# Substitutions in a nanobody designed against a DUF4489 protein

Target, a DUF4489 domain-containing protein from Bacillota (possibly one domain of it): MDRVRIDTTNLKRPVVKLDFSSLIIFEAEDEEGGEHEVEVNLLFKLIRISKGEKEVIRCWSYLYEIDVENNINELEVEMKQPFTVTFCDKPCSTVCEYIMVVEGIDFEGEFDELRVVYPTLTAIAQSHC

Starting binder, a 118-residue nanobody: QVQLVESGGGLVQPGGSLRLSCAASGFDFEFAGMNWYRQVPGQGLEWVTSINTVGATKYADSVKGRFTVSRDNPKSTVSLQMNSLKPEDTGVYYCMATDLLSGNAKHWGQGTQVTVSS

Modelled complex:
């Protein structure tokens, strides 16, 4: 996905504001007739690496779910959805690397496309007053 | 160096069972999704099952109810219990890791042969 390195050596009691944005893209088509279900369930994990230790410091889920109980001949779902999250960290080390990773938890339906694109992770560090 | 080593393959009669194991080293196993694939003679590579970093599992329709995937993060191993084996399960079984910390780099094992024959 994306990663950023931040050096807080010259800051007192640093606070690191992390911002992540991406675009979740999927296109799903349904079977003919009957009940229809589309599900996209993604888990985003923010990982801090410092002094060789890796720690998951925050998670977010993305869930899109539609369940149609009609006997319709065709269902198409096309999504291009911004996904943006923010987290503030108080690290114990002067040099930290932050990584955002994404993993699928569950999927239902037939997908022509399913991607997370334009991942951008930024960090701003500031001294605590 | 990254390494995945499969074991537990062999010759078994139809209806029998085998347990495959895959030992991982050289990457953070905890942050990798683990997968089993198989190469059936004369056909392409077929996905069999996956187990993600939080333990959620998925199975190909052809193996549901017969195969069980599990992982042991302290030992850096993933296992595949294969029950009620059929001749069509014959093939070379590969372990694959999707390494989340390395930009979803895919790591492959060398494979282990499973033969189901009467």
């Amino acid at each position: 996905m994306d990663r950023v390195r931040i050096d807080t050596t010259n800051l007192k009691r640093p606070v690191v504001k992390l911002d992540f944005s991406s675009l979740i893209i999927f296109e799903a088509e349904d079977e003919e007739g009957g009940e229809h279900e589309v599900e996209v369930n993604l888990l985003f994990k923010l990982i801090r690496i410092s002094k060789g230790e890796k720690e998951v410091i925050r998670c977010w889920s993305y869930l899109y779910e539609i369940d149609v109980e009609n006997n319709i001949n065709e269902l198409e779902v096309e999504m291009k959805q911004p996904f943006t999250v923010t987290f503030c960290d108080k690290p114990c080390s002067t040099v930290c690397e932050y990584i955002m990773v994404v993993e699928g938890i569950d999927f239902e339906g037939e997908f022509d496309e399913l991607r997370v694109v334009y991942p951008t992770l930024t960090a701003i560090a500031q001294s605590h007053c | 160096q990254v390494q995945l080593v499969e074991s537990g393959g062999g010759l078994v009669q139809p209806g029998g069972s085998l347990r495959l194991s895959c030992a991982a080293s050289g990457f953070d196993f905890e942050f990798a999704g683990m997968n089993w694939y198989r190469q059936v003679p004369g056909q392409g590579l077929e996905w069999v099952t996956s187990i993600n970093t939080v333990g959620a599992t998925k199975y190909a329709d052809s193996v549901k109810g017969r195969f069980t995937v599990s992982r042991d993060n302290p030992k850096s191993t993933v296992s595949l219990q294969m029950n009620s084996l059929k001749p069509e399960d014959t093939g070379v079984y590969y372990c694959m890791a999707t390494d989340l910390l390395s930009g979803n780099a895919k790591h492959w094992g060398q494979g282990t042969q499973v033969t189901v024959s009467s």

The site lay mostly on β-strands. It combined the target's hydrophobic L43, I47, V56, I99, V101, V102 and I105 with basic R3, K45 and K54 and acidic E103 and D106. Each chain is numbered sequentially, without an antibody numbering scheme.

All structures and binding outcomes here were computed, and none was measured at the bench. Each mutant was built on and compared with the working design, the best one up to that point.

## 1. D28K and L100Y

The binder's D28, in CDR1, formed a salt bridge with target K54, while L100, in CDR3, rested against target V101 and E103. With lysine and tyrosine in their places, predicted binding was far weaker. The mutant had no reliable pose. Lysine facing lysine may have been repulsive, but the tyrosine could also have contributed.

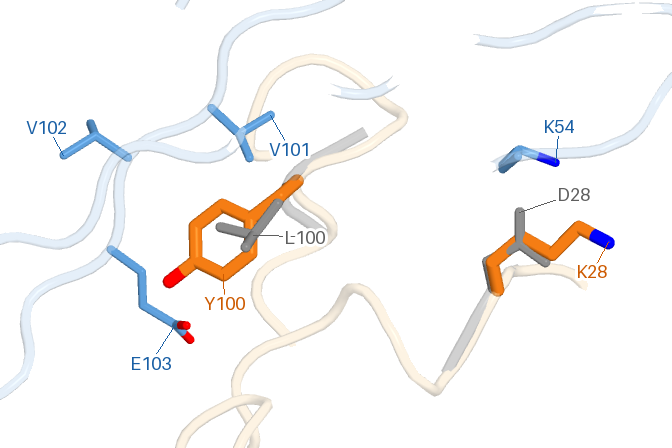
D28K and L100Y overlaid on the earlier pose near target K54, V101 and E103, with old side chains gray, new ones orange and target residues blue. Each close-up shows one of several predicted models, with close polar atoms joined by dashes; the text counts only contacts that most of the models share.

## 2. N52I and L100Y

Binder N52, in CDR2, touched target E103 and hydrogen-bonded to the backbone of target G104. Its replacement by isoleucine accompanied the tyrosine at 100. This mutant ranked far worse, and its placement was uncertain. Isoleucine cannot make that side-chain hydrogen bond, though either substitution could have been responsible.

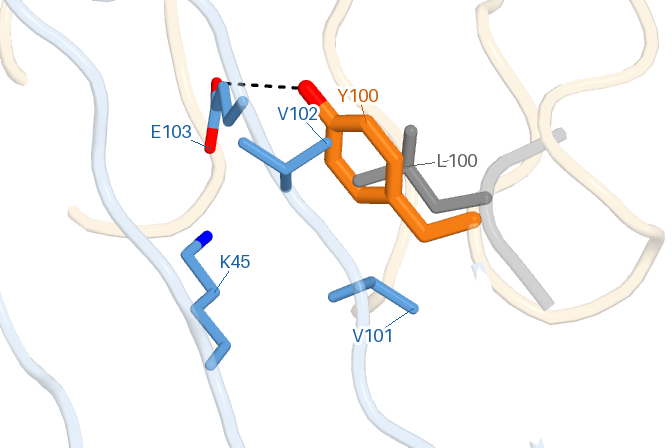
L100Y beside target K45, V101 and E103.

## 3. D28Q, T53H and K58D

Besides D28, this mutant altered two CDR2 residues. T53 hydrogen-bonded to target K45 and E103, and K58 paired with target D106 and bonded to the backbone of target F107. Predicted affinity decreased sharply, leaving no dependable pose. Plausibly, glutamine lacked the needed charge, histidine crowded the threonine's position, or aspartate repelled D106.

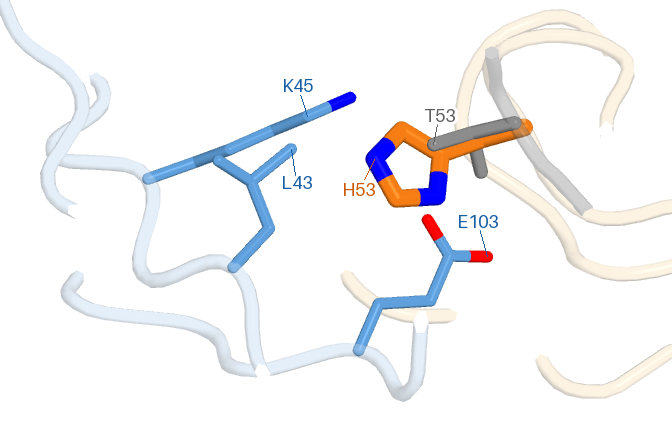
T53H overlaid on the earlier pose near target L43, K45 and E103.

## 4. F31Y, A56Y and L100I

Binder F31, in CDR1, lay against target I47, K54 and V56. A56, in CDR2, only grazed target I105, and L100 covered target V101 and E103. The mutant ranked much lower and could not be placed with confidence. An added hydroxyl, extra bulk or altered branching might each have disturbed the fit.

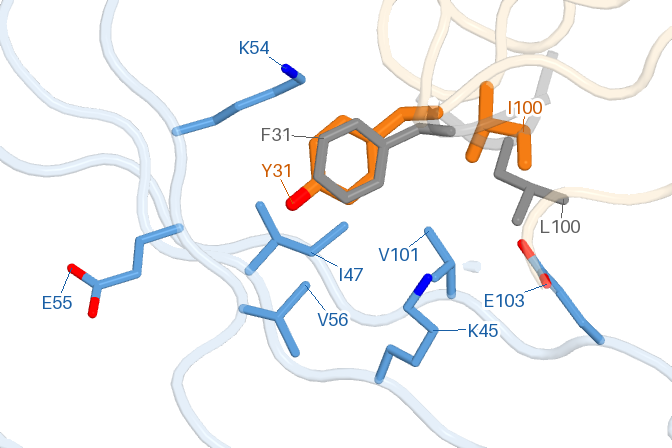
F31Y and L100I near target I47, K54, V56, V101 and E103.

## 5. F31I, A56M and K58W

Here the ring of F31 gave way to isoleucine, the small A56 to methionine, and K58, the partner of target D106, to tryptophan. Predicted binding was greatly reduced. No trustworthy pose emerged, but the loss of both a flat packing surface and a salt bridge was a possible cause.

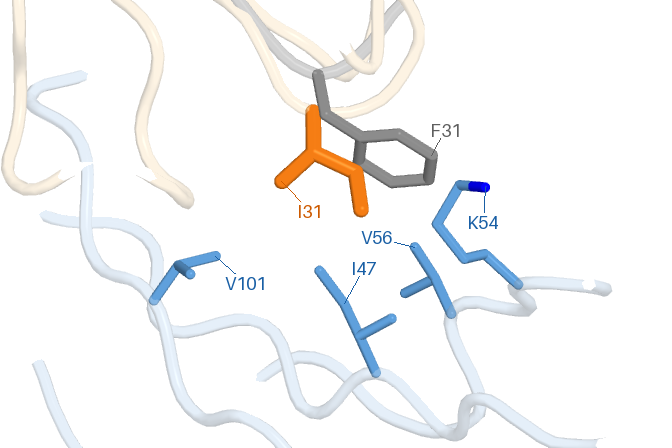
F31I near target I47, K54 and V56.

## 6. F31A and K58H

The same phenylalanine was cut back to alanine, and the lysine facing target D106 became histidine. The pair ranked far worse, with the binding mode unresolved. Alanine probably left target I47 and V56 uncovered, and histidine, shorter and mostly neutral, would be a poor substitute in a salt bridge.

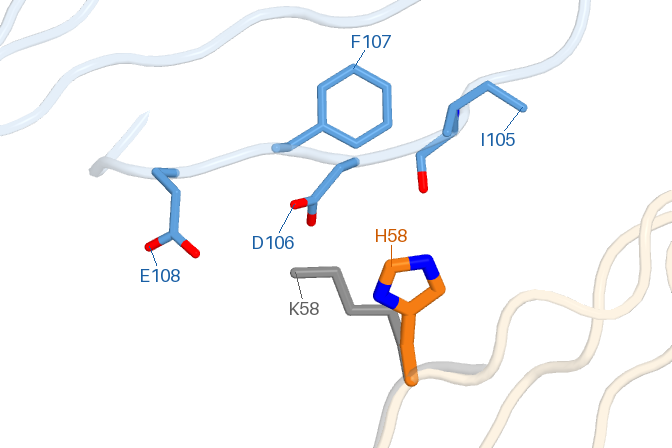
K58H overlaid on the earlier pose near target I105, D106 and F107.

## 7. T53D, K58S and L100F

These substitutions reached T53 and L100, which both touched target E103, and K58, which paired with target D106. Predicted affinity fell steeply, and no pose was convincing. Aspartate may have repelled E103, although the lost lysine and the bulkier phenylalanine offered other explanations.

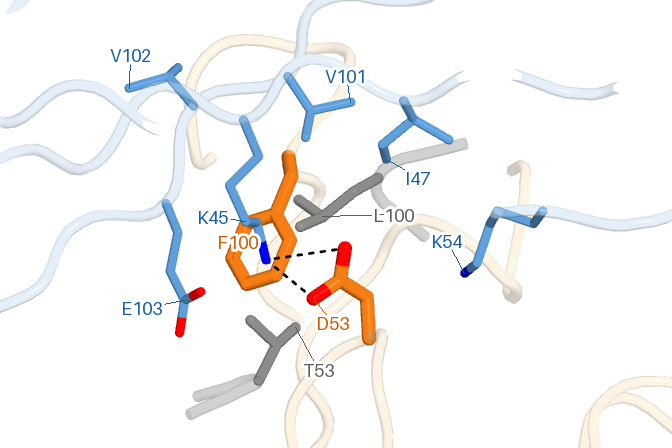
T53D and L100F near target K45, V101 and E103.

## 8. D28N

Asparagine kept roughly the shape of the aspartate paired with target K54 but removed its charge. This alone made predicted binding far weaker, with no reliable pose. The result suggested that the negative charge mattered, consistent with the mutants carrying lysine or glutamine here.

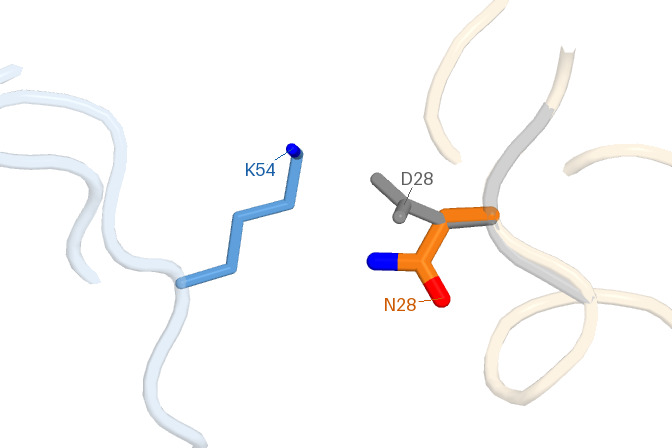
D28N overlaid on the earlier pose beside target K54.

## 9. V54I, A56L and T57L

In CDR2, binder V54 leaned on target L43, A56 grazed target I105, and T57 had no consistent partner. With larger hydrophobic residues at these positions, the mutant ranked better and became the working design.

The new side chains made much the same contacts as the old ones, while binder K58 gained a hydrogen bond to the backbone of target I105. The loop may have settled differently, but the contacts did not single out a responsible substitution.

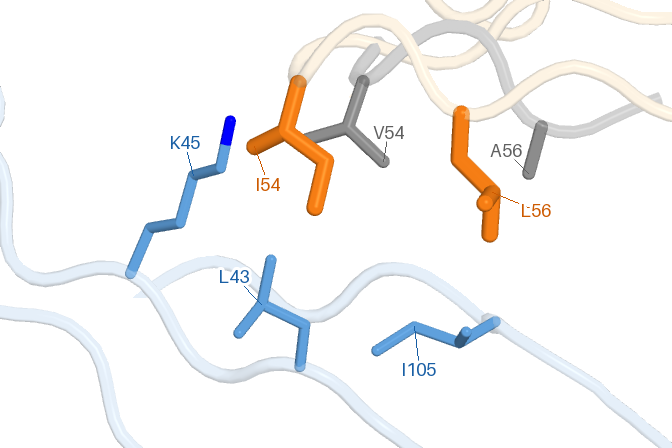
V54I and A56L near target L43, K45 and I105.

## 10. I54E

Binder I54, which rested on target L43, was exchanged for glutamate. Predicted affinity increased, and the substitution was carried forward.

E54 kept the L43 contact, lay against target K45 and formed a salt bridge with it. In CDR3, the backbone of binder L101 regained a hydrogen bond to target R3 seen in the starting design. Glutamate probably suited this spot because its methylene groups could pack while its carboxylate reached the lysine.

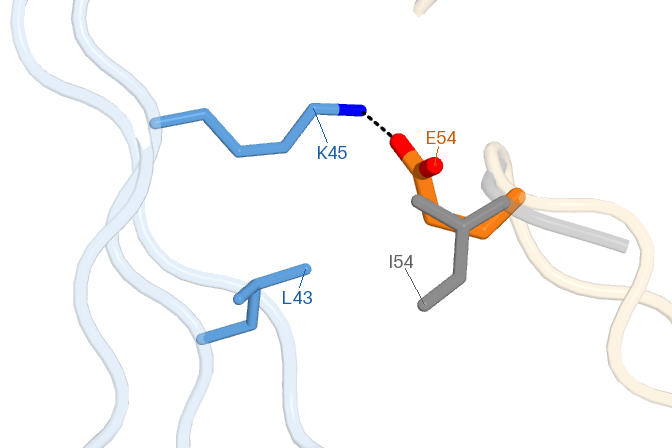
I54E beside target L43 and K45.

## 11. L100I and L101Y

Binder L100 covered target V101 and E103. Its neighbor L101 touched target K54 and I99 and bonded through its backbone to target R3. The mutant ranked far lower, and its position on the target was uncertain. Branching close to the backbone at 100, or a large ring at 101, may have displaced CDR3.

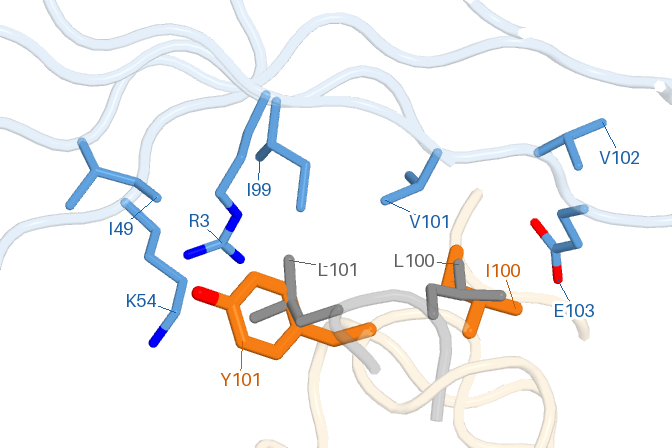
L100I and L101Y near target R3, K54, I99, V101 and E103.

## 12. F31N, L100I and N104L

Alongside the packing residues F31 and L100, this mutant changed binder N104, in CDR3, which hydrogen-bonded to the backbone of target V102. Predicted binding was much weaker, without a credible pose. Asparagine likely suited the hydrophobic patch around target I47 poorly, and leucine at 104 had no polar group for the V102 bond.

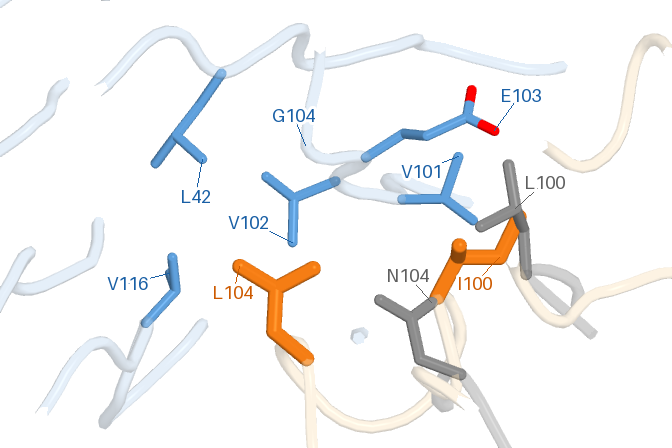
L100I and N104L near target V101, V102 and E103.

## 13. G33S and N52L

Binder G33, in CDR1, scarcely reached target E103, while N52 by now only packed against that glutamate. Predicted binding was improved with serine and leucine, and both entered the working design.

S33 hydrogen-bonded to E103, and L52 lay against target I105. The pair seemed to divide the work, offering a hydroxyl to the acid and a hydrocarbon to the isoleucine, though their separate contributions were unknown.

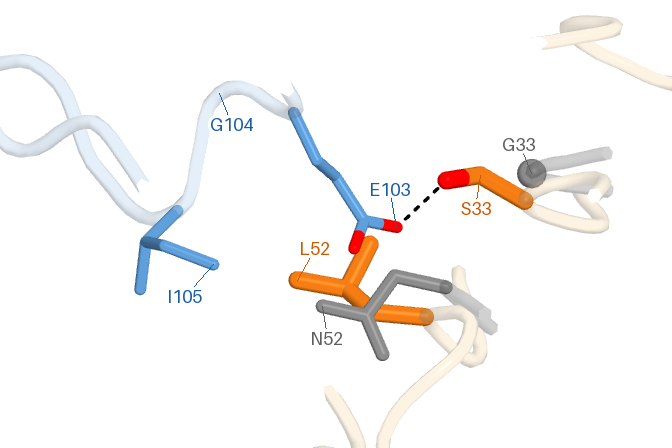
G33S and N52L near target E103, G104 and I105.

## 14. L56I and L100Y

Binder L56 only brushed target I105, whereas L100 sat on target V101 and E103. This mutant ranked far worse.

I56 now packed against I105, and Y100 kept the leucine's partners. However, the hydrogen bonds from binder S33 to target E103 and from binder N104 to target V102 disappeared. The larger ring may have pushed these partners apart, although isoleucine's role could not be excluded.

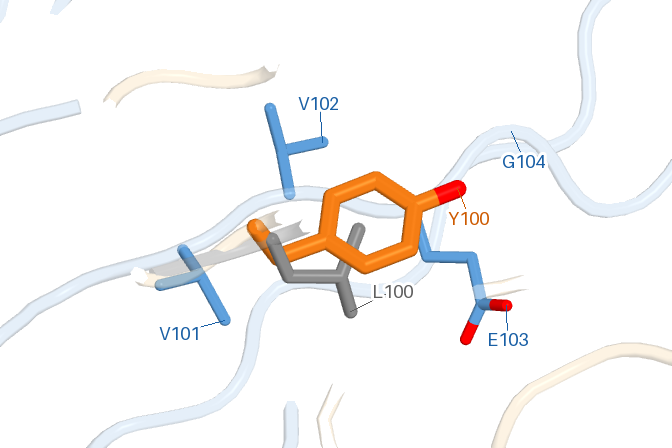
L100Y beside target V101, V102 and E103.

## 15. E54I and L100I

Binder E54, paired with target K45, reverted to isoleucine, and L100, over target V101, also became isoleucine. Predicted affinity decreased greatly, and no pose was dependable. Losing the salt bridge probably contributed, but an earlier working design had tolerated I54, so suspicion also fell on I100.

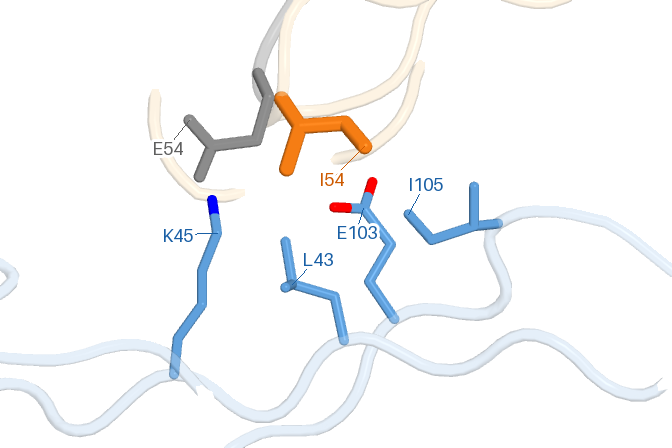
E54I overlaid on the earlier pose near target L43 and K45.

## 16. L52S and L101I

Binder L52 touched target I105, and L101 touched target K54 and I99. Serine and isoleucine at these positions left the mutant ranked much lower.

S52 only skimmed target E103. I101 kept the K54 contact and the backbone bond to target R3 but lost I99. Binder L56 moved against I105, yet the hydrogen bonds from binder S33 and N104 were gone. Reduced hydrophobic contact may have loosened the wider interface.

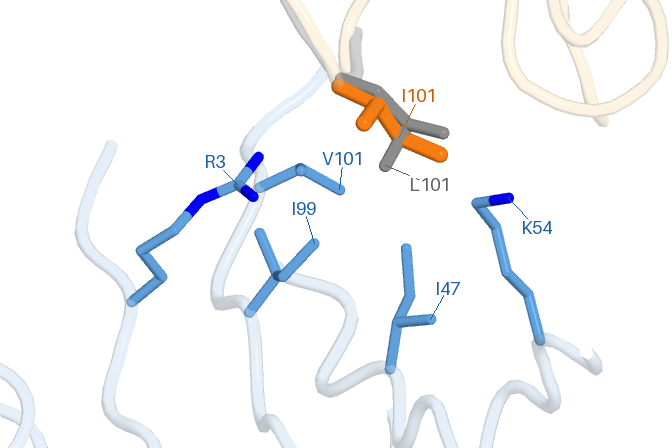
L101I near target R3, K54 and I99.

## 17. L52N, E54D and L101S

This mutant changed L52 at target I105, E54 at target K45, and L101 at target K54 and I99. Predicted binding was far weaker, and the pose was unresolved. Earlier working designs had accommodated N52, which hinted that aspartate's shorter reach or serine's small size mattered, though neither was tested alone.

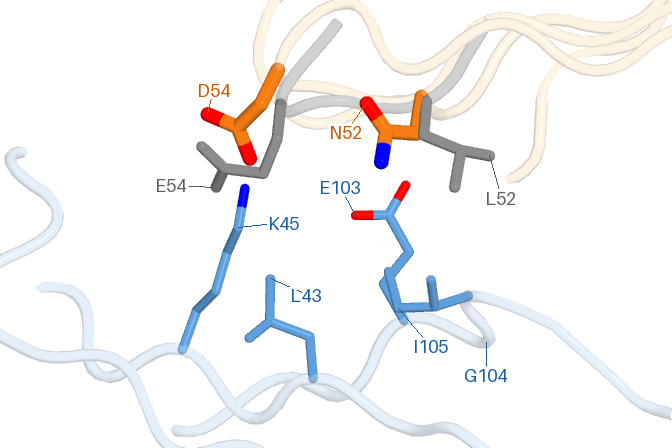
L52N and E54D overlaid on the earlier pose near target K45, E103 and I105.

## 18. L52E

The leucine against target I105 was replaced with glutamate. This single substitution greatly reduced predicted binding and left no reliable pose. A carboxylate was probably ill suited to a position between hydrophobic I105 and acidic E103.

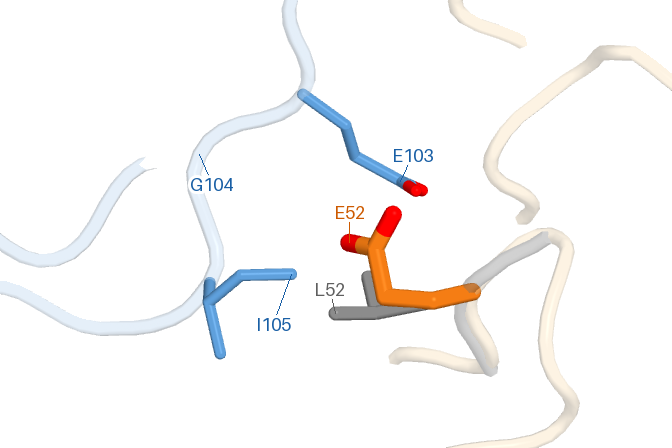
L52E overlaid on the earlier pose near target E103, G104 and I105.

## The best design

Mutant 13 was the best overall. It ranked far higher than the starting design and had a confidently predicted interface, differing by G33S, N52L, V54E, A56L and T57L.

Final sequence: QVQLVESGGGLVQPGGSLRLSCAASGFDFEFASMNWYRQVPGQGLEWVTSILTEGLLKYADSVKGRFTVSRDNPKSTVSLQMNSLKPEDTGVYYCMATDLLSGNAKHWGQGTQVTVSS

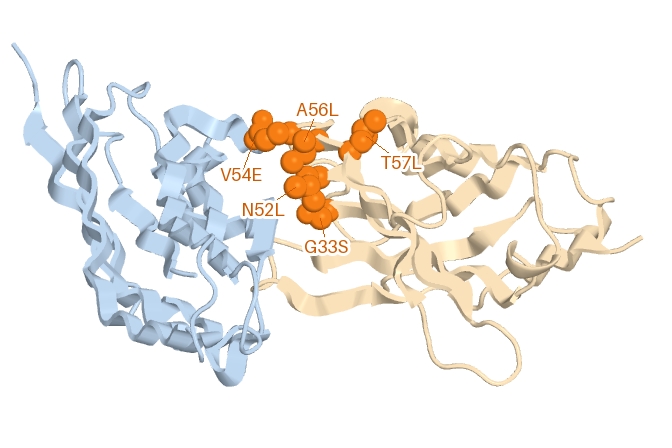
The final complex, with the target pale blue, the binder pale orange and the side chains that differ from the start as orange spheres.

## What this target wants from a binder

The predictions favored matched charges, with binder D28 facing target K54, binder E54 facing target K45, and binder K58 facing target D106. Single substitutions supported the two acids, while K58 was only changed in combination. They also favored small hydroxyl side chains, binder S33 and T53, at target E103, and binder N104 bonding to the target backbone at V102.

The preferred hydrophobic contacts were binder F31 on target I47 and V56, binder L52 on target I105, binder L100 on target V101, and binder L101 on target I99. Binder L56 and L57 came with a gain but had no clear interface role.

The clearest things to avoid, by these predictions, were removing the charge at binder position 28 and placing an acid at 52. Every mutant that replaced binder F31, T53, K58, L100 or L101 also ranked far worse, even with similar side chains, but each carried other substitutions, so the case for keeping any one of them was less direct.